The starting design was a helical minibinder of 79 residues, set against a MSMEG_0570 family protein from an unclassified Picosynechococcus.

The target sequence was: MPAVTFDIVWPDGSQDQFYSPSTVVHDYFQAGQYYGLTDFVHRSQTALTLASKRVEQRYGRPCSLALKQLQYIEQKANKFTDQPKAQVRILADDTEFD

The binder began as: SRDERRLERLIRRQLRKNGVDSDELVRFFMREHREFVRNGGEDVERLERNVKRRLREYGIESAAEDVLNLILAFADPDN

Folding the sequences together gives this model.
């Protein structure tokens, strides 16, 4: 199965599109679902780390791009830590951003 | 295909982050992807050399790892 993209809406309404080198992220996120901020970060850590390890097992190198996206997710999530009920919504994976 | 359109958009985005907006370069990487897949997805070292050399011609060889990661991820049939 090929790599995928998915789009999210942050608690402030801003949107981001993320890339995953593996469809394994579909095991951690459902389109249309809301996730609490801490839960979203933990799922992202697990999914993107696993996706990167799969690239490493296949090709002998981790996916630095996926890991950079994880750093971005962690950094942006820190902007909302003062909102204990903050949620992130997952959109359909073919939503386009420019 | 849908997957090829996604790869193309992601490659273009990665190149633009590095200051390059070139249809020719995007088409080059799409050809490299198709050749890598056609040949069984095995010769990562050749792909890496081709990616590095072409990006060096554009002055952005530092982007090679990220572009390579995209091509590899979209080439994995078990992904």
């Amino acid at each position: 199965m090929p790599a995928v993209t998915f789009d999210i809406v942050w608690p402030d309404g801003s949107q981001d599109q993320f890339y995953s080198p593996s469809t394994v992220v579909h095991d951690y996120f459902q389109a249309g679902q809301y996730y609490g901020l801490t839960d979203f970060v933990h799922r992202s850590q697990t999914a993107l780390t696993l996706a990167s390890k799969r690239v490493e097992q296949r090709y002998g190198r981790p996916c630095s791009l996926a890991l950079k996206q994880l750093q971005y997710i962690e950094q942006k999530a820190n902007k909302f830590t003062d909102q204990p009920k903050a949620q992130v919504r997952i959109l359909a994976d073919d939503t386009e951003f420019d | 295909s849908r997957d090829e359109r996604r790869l193309e958009r992601l490659i273009r985005r990665q190149l633009r982050k590095n200051g390059v907006d070139s249809d020719e370069l995007v088409r080059f990487f799409m050809r490299e992807h198709r050749e890598f897949v056609r040949n069984g997805g095995e010769d990562v070292e050749r792909l890496e050399r081709n990616v590095k050399r072409r990006l060096r011609e554009y002055g952005i060889e530092s982007a090679a790892e990220d572009v390579l990661n995209l091509i590899l991820a979209f080439a994995d049939p078990d992904n």

The binder's fourth helix made most of the contact, lying across the target's Tyr19 and the stretch from Tyr59 to Lys68. The first helix met the target's Pro2, Thr5 and Tyr19, the middle helices reached its Tyr59 and Arg61, and the binder's tail ran past its Met1, Ser22, Arg54 and Arg58. All structures and binding effects here were computed, and none has been tested by experiment.

The first round put phenylalanine in place of Asp3, tryptophan in place of Glu65, phenylalanine in place of Leu72 and glutamine in place of Ala73. The old residues had touched, respectively, the target's Pro2, its Ser64, its Tyr59 and Arg61, and its Tyr19 and Pro21. The predicted outcome was a large loss of binding, so the starting design remained the incumbent, the best so far. The variant could not be placed reliably on the target. Crowding by larger side chains was plausible, but no single substitution could be blamed.

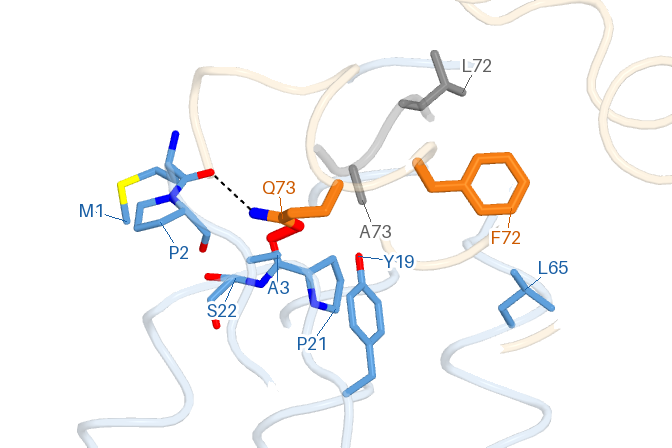
Gln73 and Phe72 near the target's Tyr19 and Pro21, with old side chains gray, new ones orange and target residues blue. Dashes in these pictures mark polar contacts in a single prediction; a bond that most other predictions lack is treated as absent in the text.

Next came serine in place of Asn69, which lay against the target's Cys63 and hydrogen-bonded to Ser64. The model registered essentially no effect, and the incumbent stayed. Serine kept those same contacts, suggesting that a small hydroxyl could do the amide's job.

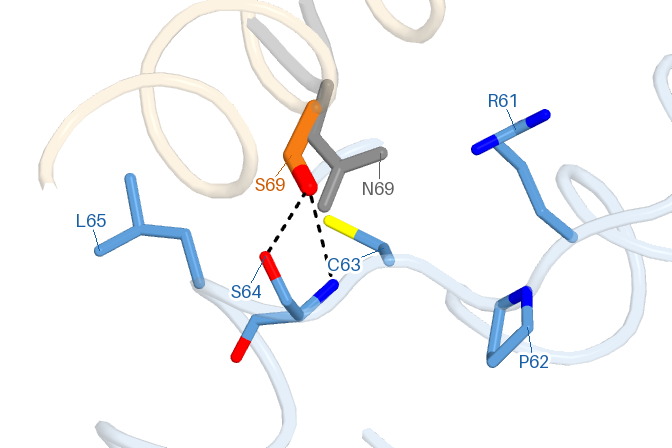
Serine in place of Asn69, beside the target's Cys63 and Ser64.

The following round combined threonine in place of Leu10, lysine in place of Arg13, arginine in place of Leu72 and phenylalanine in place of Asp78. On the target, Leu10 had rested on Thr5 and Tyr19, Arg13 had grazed Gln17 and Gln69, Leu72 had met Tyr59 and Arg61, and Asp78 had made a backbone hydrogen bond to Arg54. Predicted affinity was lower than the incumbent's, and the set was dropped. No dependable binding mode emerged. A positive charge beside the target's Arg61 may have hurt, though that substitution was not isolated.

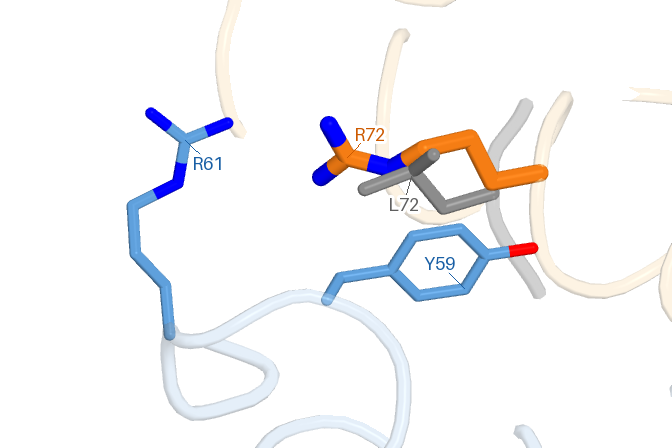
Arginine in place of Leu72, with the target's Tyr59 and Arg61.

Valine was then tried in place of Ala75, a tail residue that only brushed the target's Tyr59. It produced tighter modelled binding and was carried forward. Valine made light contact with the target's Arg58 as well as Tyr59, and the binder's Arg6 gained a hydrogen bond to the backbone of target Ala3. Other contacts were lost, however, and the Arg6 bond had also appeared with Ser69, so the contacts did not really explain the gain.

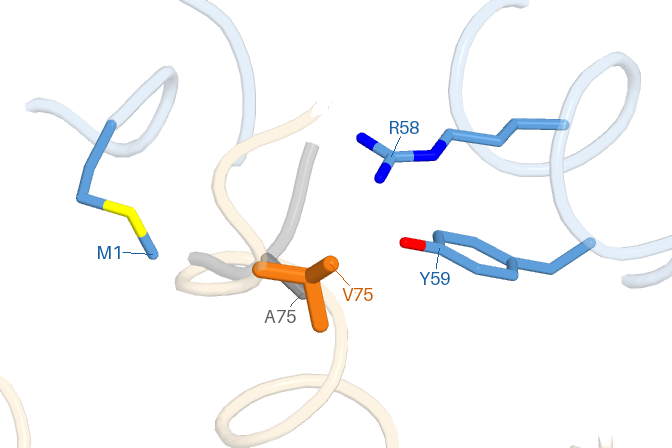
Valine in place of Ala75, near the target's Arg58 and Tyr59.

On that background came arginine in place of Val37, phenylalanine in place of Leu72, glycine in place of Ala73 and valine in place of Pro77. Val37 had no lasting contact, Leu72 lay on the target's Tyr59, Ala73 on its Pro21, and Pro77 skimmed its Pro2 and Arg58. The takeaway was that predicted binding improved, and this became the incumbent.

Phe72 spanned the target's Tyr59 and Arg61, Gly73 made a backbone-to-backbone hydrogen bond with its Ala3, and Val77 settled against its Arg54 and Val55. Arg37 still had no steady partner. Removing the methyl group at 73 may have let the two backbones approach, while an aromatic ring is well suited to tyrosine and arginine neighbours. The credit belonged to the set as a whole.

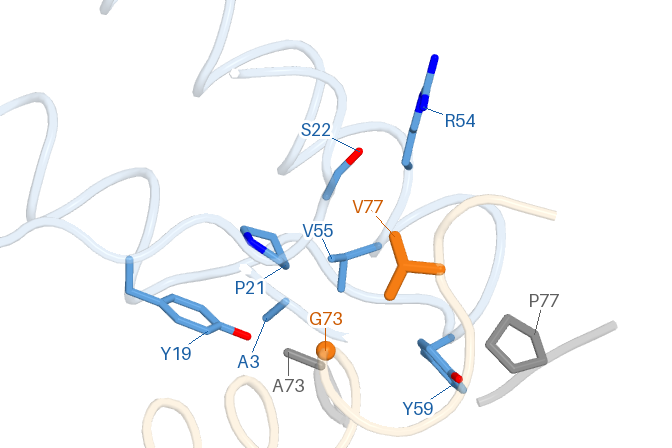
Glycine in place of Ala73 and valine in place of Pro77, with the target's Ala3, Arg54 and Val55.

The next round put glutamine in place of Glu42, aspartate in place of Asn69, tyrosine in place of Phe74 and asparagine in place of Asp76. On the target, Glu42 had grazed Arg58, Asn69 had engaged Tyr19, Cys63 and Ser64, Phe74 had covered Pro2 and Ala3, and the Asp76 backbone had bonded to Tyr59. The computed result was a large loss of binding, and none was kept. Asp69 gained a salt bridge to the target's Arg61, but Tyr74 lost Pro2, the Asn76 backbone switched to Arg58, and Gln42 held nothing steadily. The cost of partly burying a charge at 69 was one possible cause among several.

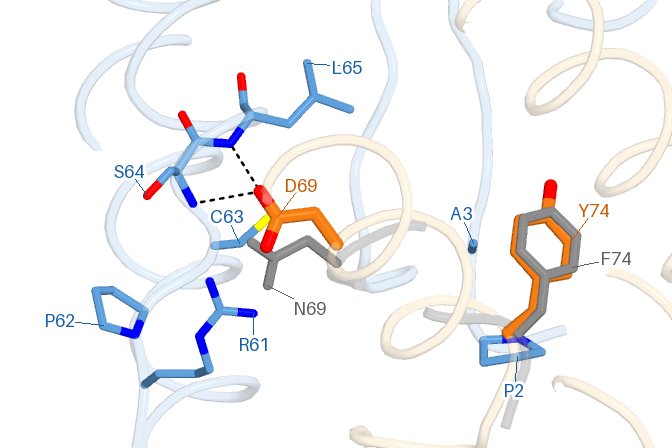
Aspartate in place of Asn69 and tyrosine in place of Phe74, with the target's Pro2, Ala3, Arg61 and Ser64.

Aspartate was tried in place of Glu65, which by then formed a salt bridge with the target's Arg61. The prediction was neutral, and glutamate stayed. The shorter acid lost the bridge and only brushed target Ser64, while the binder's Arg2 lost its bridge to target Asp98. Neither ion pair seemed to be worth much.

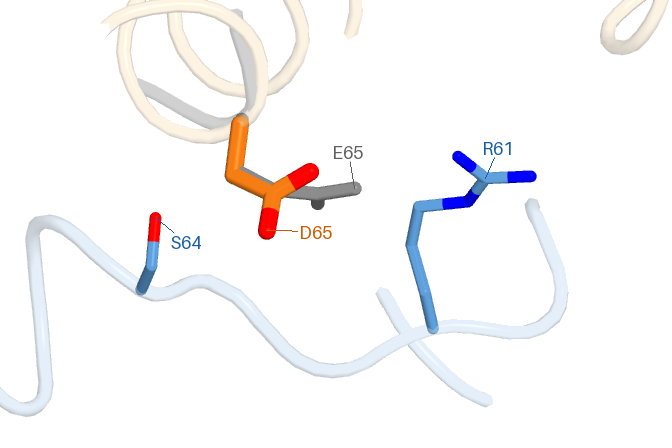
Aspartate in place of Glu65, near the target's Arg61 and Ser64.

Tyrosine then went in place of Asp76, whose backbone hydrogen-bonded to the target's Tyr59. This variant's modelled affinity fell below the incumbent's, and it was set aside. The ring found no steady partner and the backbone bond disappeared, perhaps because the bulkier residue changed the path of the tail.

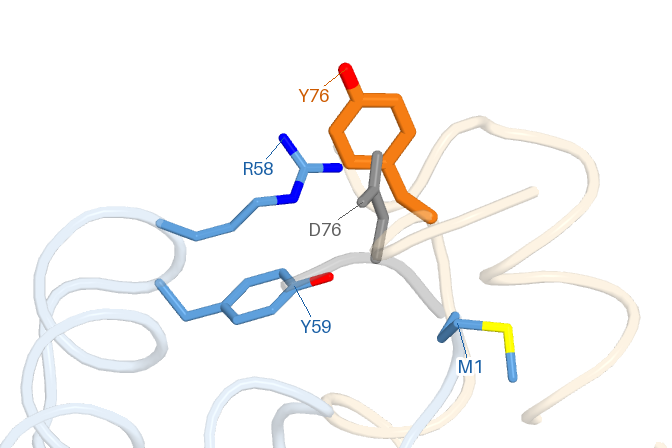
Tyrosine in place of Asp76, near the target's Arg58 and Tyr59.

Another round put tyrosine in place of Phe72, the ring lying across the target's Tyr59 and Arg61. It produced much looser predicted binding and was not kept. Tyr72 retained Tyr59 but lost Arg61, and the links from the binder's Glu65 to Arg61 and from its Asp76 to Tyr59 went too. The site apparently could not take an added hydroxyl without disturbing its neighbours.

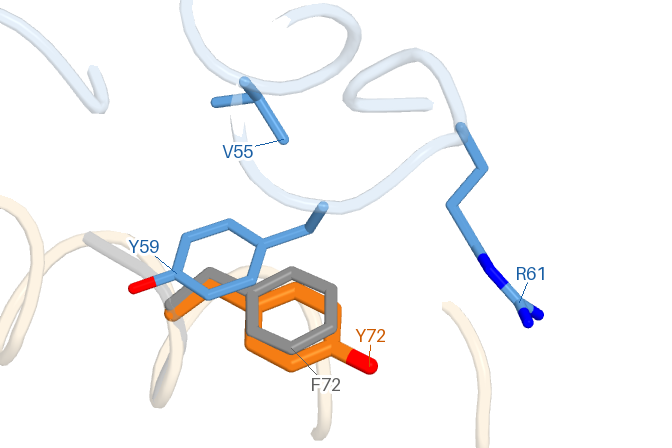
Tyrosine in place of Phe72, with the target's Val55, Tyr59 and Arg61.

Methionine was tried in place of Leu10, which rested on the target's Thr5 and Tyr19. Here predicted binding deteriorated, so leucine stayed. Methionine touched the same residues, and the only loss was the bridge from binder Arg2 to target Asp98, which had gone before without penalty. The contacts left this unexplained, though a more flexible side chain may cost more to hold still.

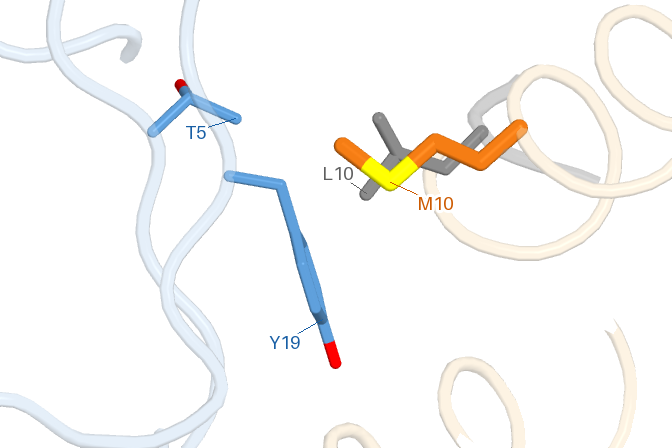
Methionine in place of Leu10, against the target's Thr5 and Tyr19.

Then came isoleucine in place of Gly41, a loop residue whose backbone hydrogen-bonded to the target's Arg58. The expected outcome was a large loss of binding, and the incumbent stood. Isoleucine lay against the target's Arg58 and Tyr59, but the hydrogen bond vanished, as did the binder's Asp76 bond to Tyr59 and Glu65 bridge to Arg61. The loop probably needed a backbone shape that glycine adopts easily and a branched residue resists.

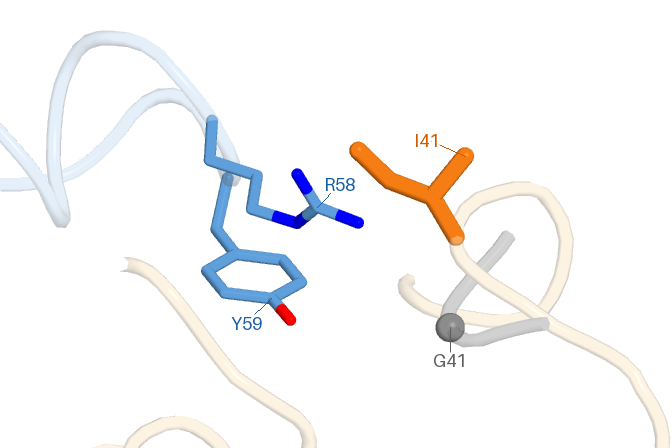
Isoleucine in place of Gly41, beside the target's Arg58 and Tyr59.

Glutamate was next tried in place of Phe72, again the ring on the target's Tyr59 and Arg61. The model judged it unfavorable, and phenylalanine was retained. Glu72 still touched Tyr59 and formed a salt bridge with Arg61, but the binder's Glu65 lost its own bridge and Asp76 its backbone bond. Together with the tyrosine result, this suggested that the position preferred a wholly nonpolar side chain, even next to an arginine.

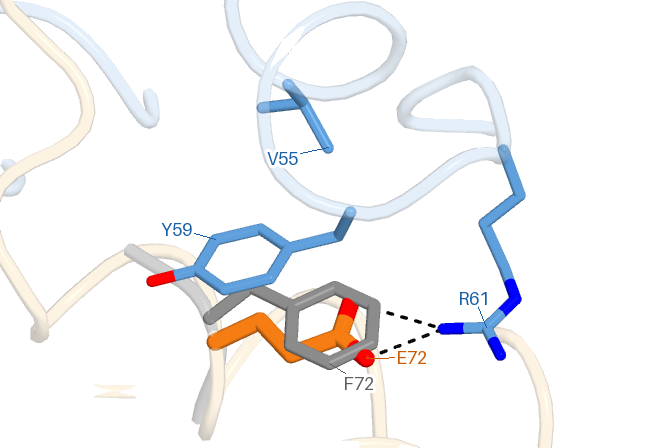
Glutamate in place of Phe72, with the target's Val55, Tyr59 and Arg61.

Serine in place of Asn69 then returned on the current background, where asparagine touched the target's Cys63 and bonded to its Tyr19 and Ser64. Predicted affinity was higher, and the variant became the incumbent. Serine kept those partners and added contact with target Leu65 and a hydrogen bond to the Ser64 backbone. The binder's Val44 also reached the target's Tyr59 and Arg61, while Glu65 traded its salt bridge for a backbone bond to Ser64. The smaller residue may have allowed closer seating, a benefit that seemingly depended on the substitutions adopted since its first, neutral appearance.

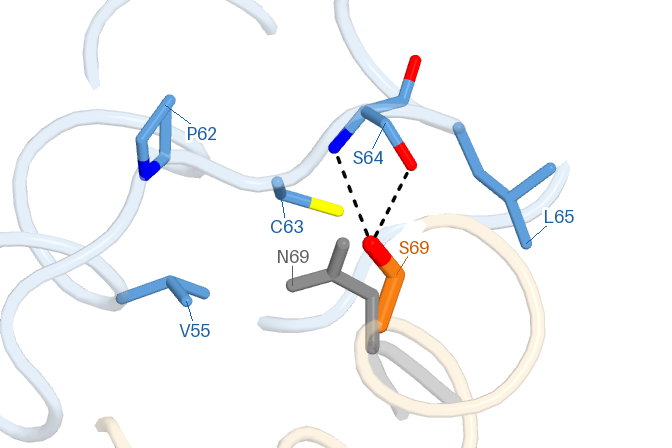
Serine in place of Asn69, beside the target's Cys63, Ser64 and Leu65.

Leucine followed in place of Glu48, which formed a salt bridge with the target's Arg61. It gave tighter computed binding and was carried forward. Leucine itself scarcely met Arg61, but the binder's Glu45 and Glu65 both now paired with that arginine. Removing one acid from a cluster may have eased repulsion and let the others take up better positions.

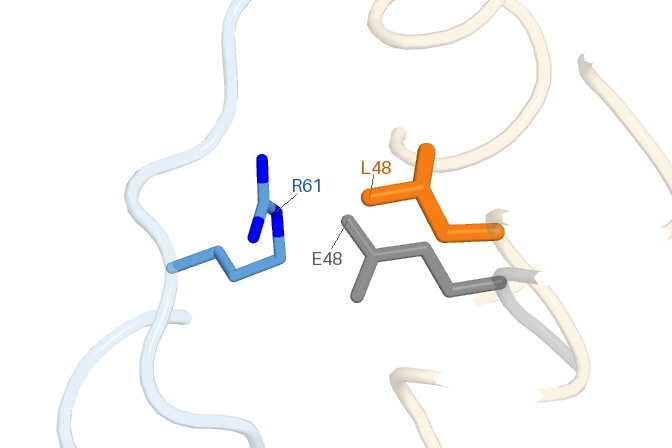
Leucine in place of Glu48, near the target's Arg61.

Tryptophan was then put in place of Asp66, which hydrogen-bonded to the target's Ser64, touched Leu65 and formed a salt bridge with Lys68. Predicted binding deteriorated sharply, and aspartate stayed. Tryptophan kept only the Leu65 contact, and the binder's Ser69 also lost a hydrogen bond to Ser64. The small acid had probably anchored a polar network that a bulky indole could not sustain.

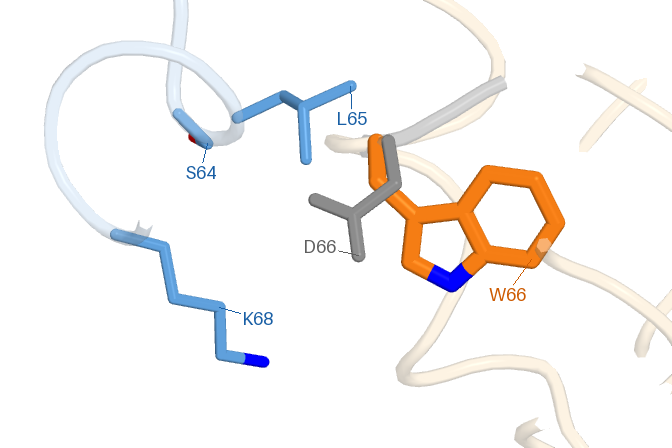
Tryptophan in place of Asp66, with the target's Ser64, Leu65 and Lys68.

Threonine was tried in place of Arg13, which hydrogen-bonded to the target's Gln17. The modelled outcome was no real change in binding, so the incumbent was unchanged. Threonine made no lasting contact, implying that this peripheral bond contributed little.

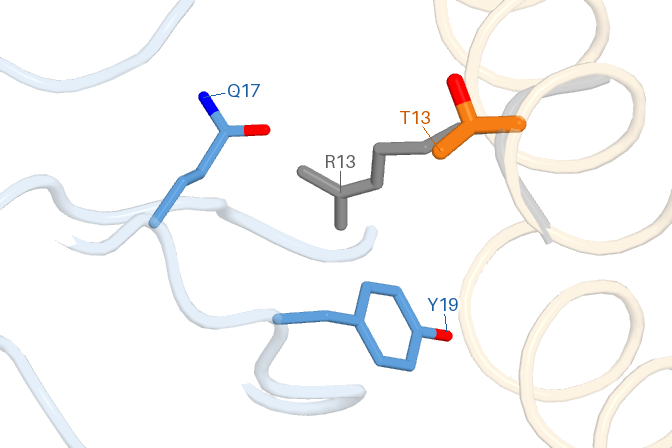
Threonine in place of Arg13, near the target's Gln17 and Tyr19.

Asparagine went in place of Asp3, which lay against the target's Pro2. The model showed no appreciable effect, and aspartate was kept. Asparagine made the same contact, so the charge seemed unimportant there, although the binder's Ser69 slipped off target Cys63.

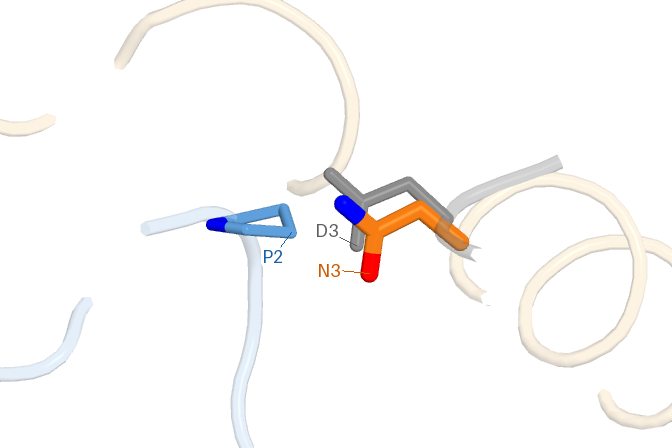
Asparagine in place of Asp3, beside the target's Pro2.

The best design overall was therefore the one from the Leu48 round, carrying Arg37, Leu48, Ser69, Phe72, Gly73, Val75 and Val77. It was predicted to bind far better than the start, with a confidently modelled interface.

Its sequence was: SRDERRLERLIRRQLRKNGVDSDELVRFFMREHREFRRNGGEDVERLLRNVKRRLREYGIESAAEDVLSLIFGFVDVDN

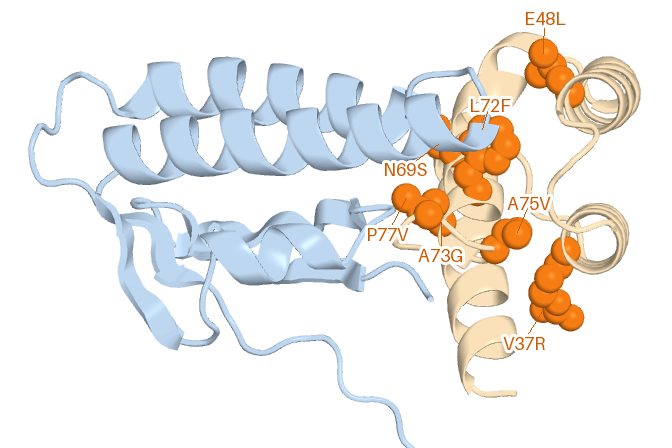
The final complex, with the target pale blue, the binder pale orange and side chains differing from the start as orange spheres.

For this target, the predictions favored a closely seated fourth helix with small polar residues facing the target's Cys63 to Lys68: aspartate at binder position 66 and serine at 69. Further along, they favored phenylalanine at 72 against the target's Val55, Tyr59 and Arg61, in a design where Gly73 met the backbone of target Ala3 and Phe74 covered Pro2 and Ala3. Around that core they preferred leucine at 10 on the target's Thr5 and Tyr19, glycine at 41 beside Arg58, valine at 75, and leucine at 48, which left Arg61 to the binder's Glu45 and Glu65. Binder positions 3, 13 and 65 tolerated the single substitutions tried. The models argued against bulk at 41, 66 and 76, against a hydroxyl or charge at 72, and against adding a salt bridge at the expense of close packing and backbone hydrogen bonds.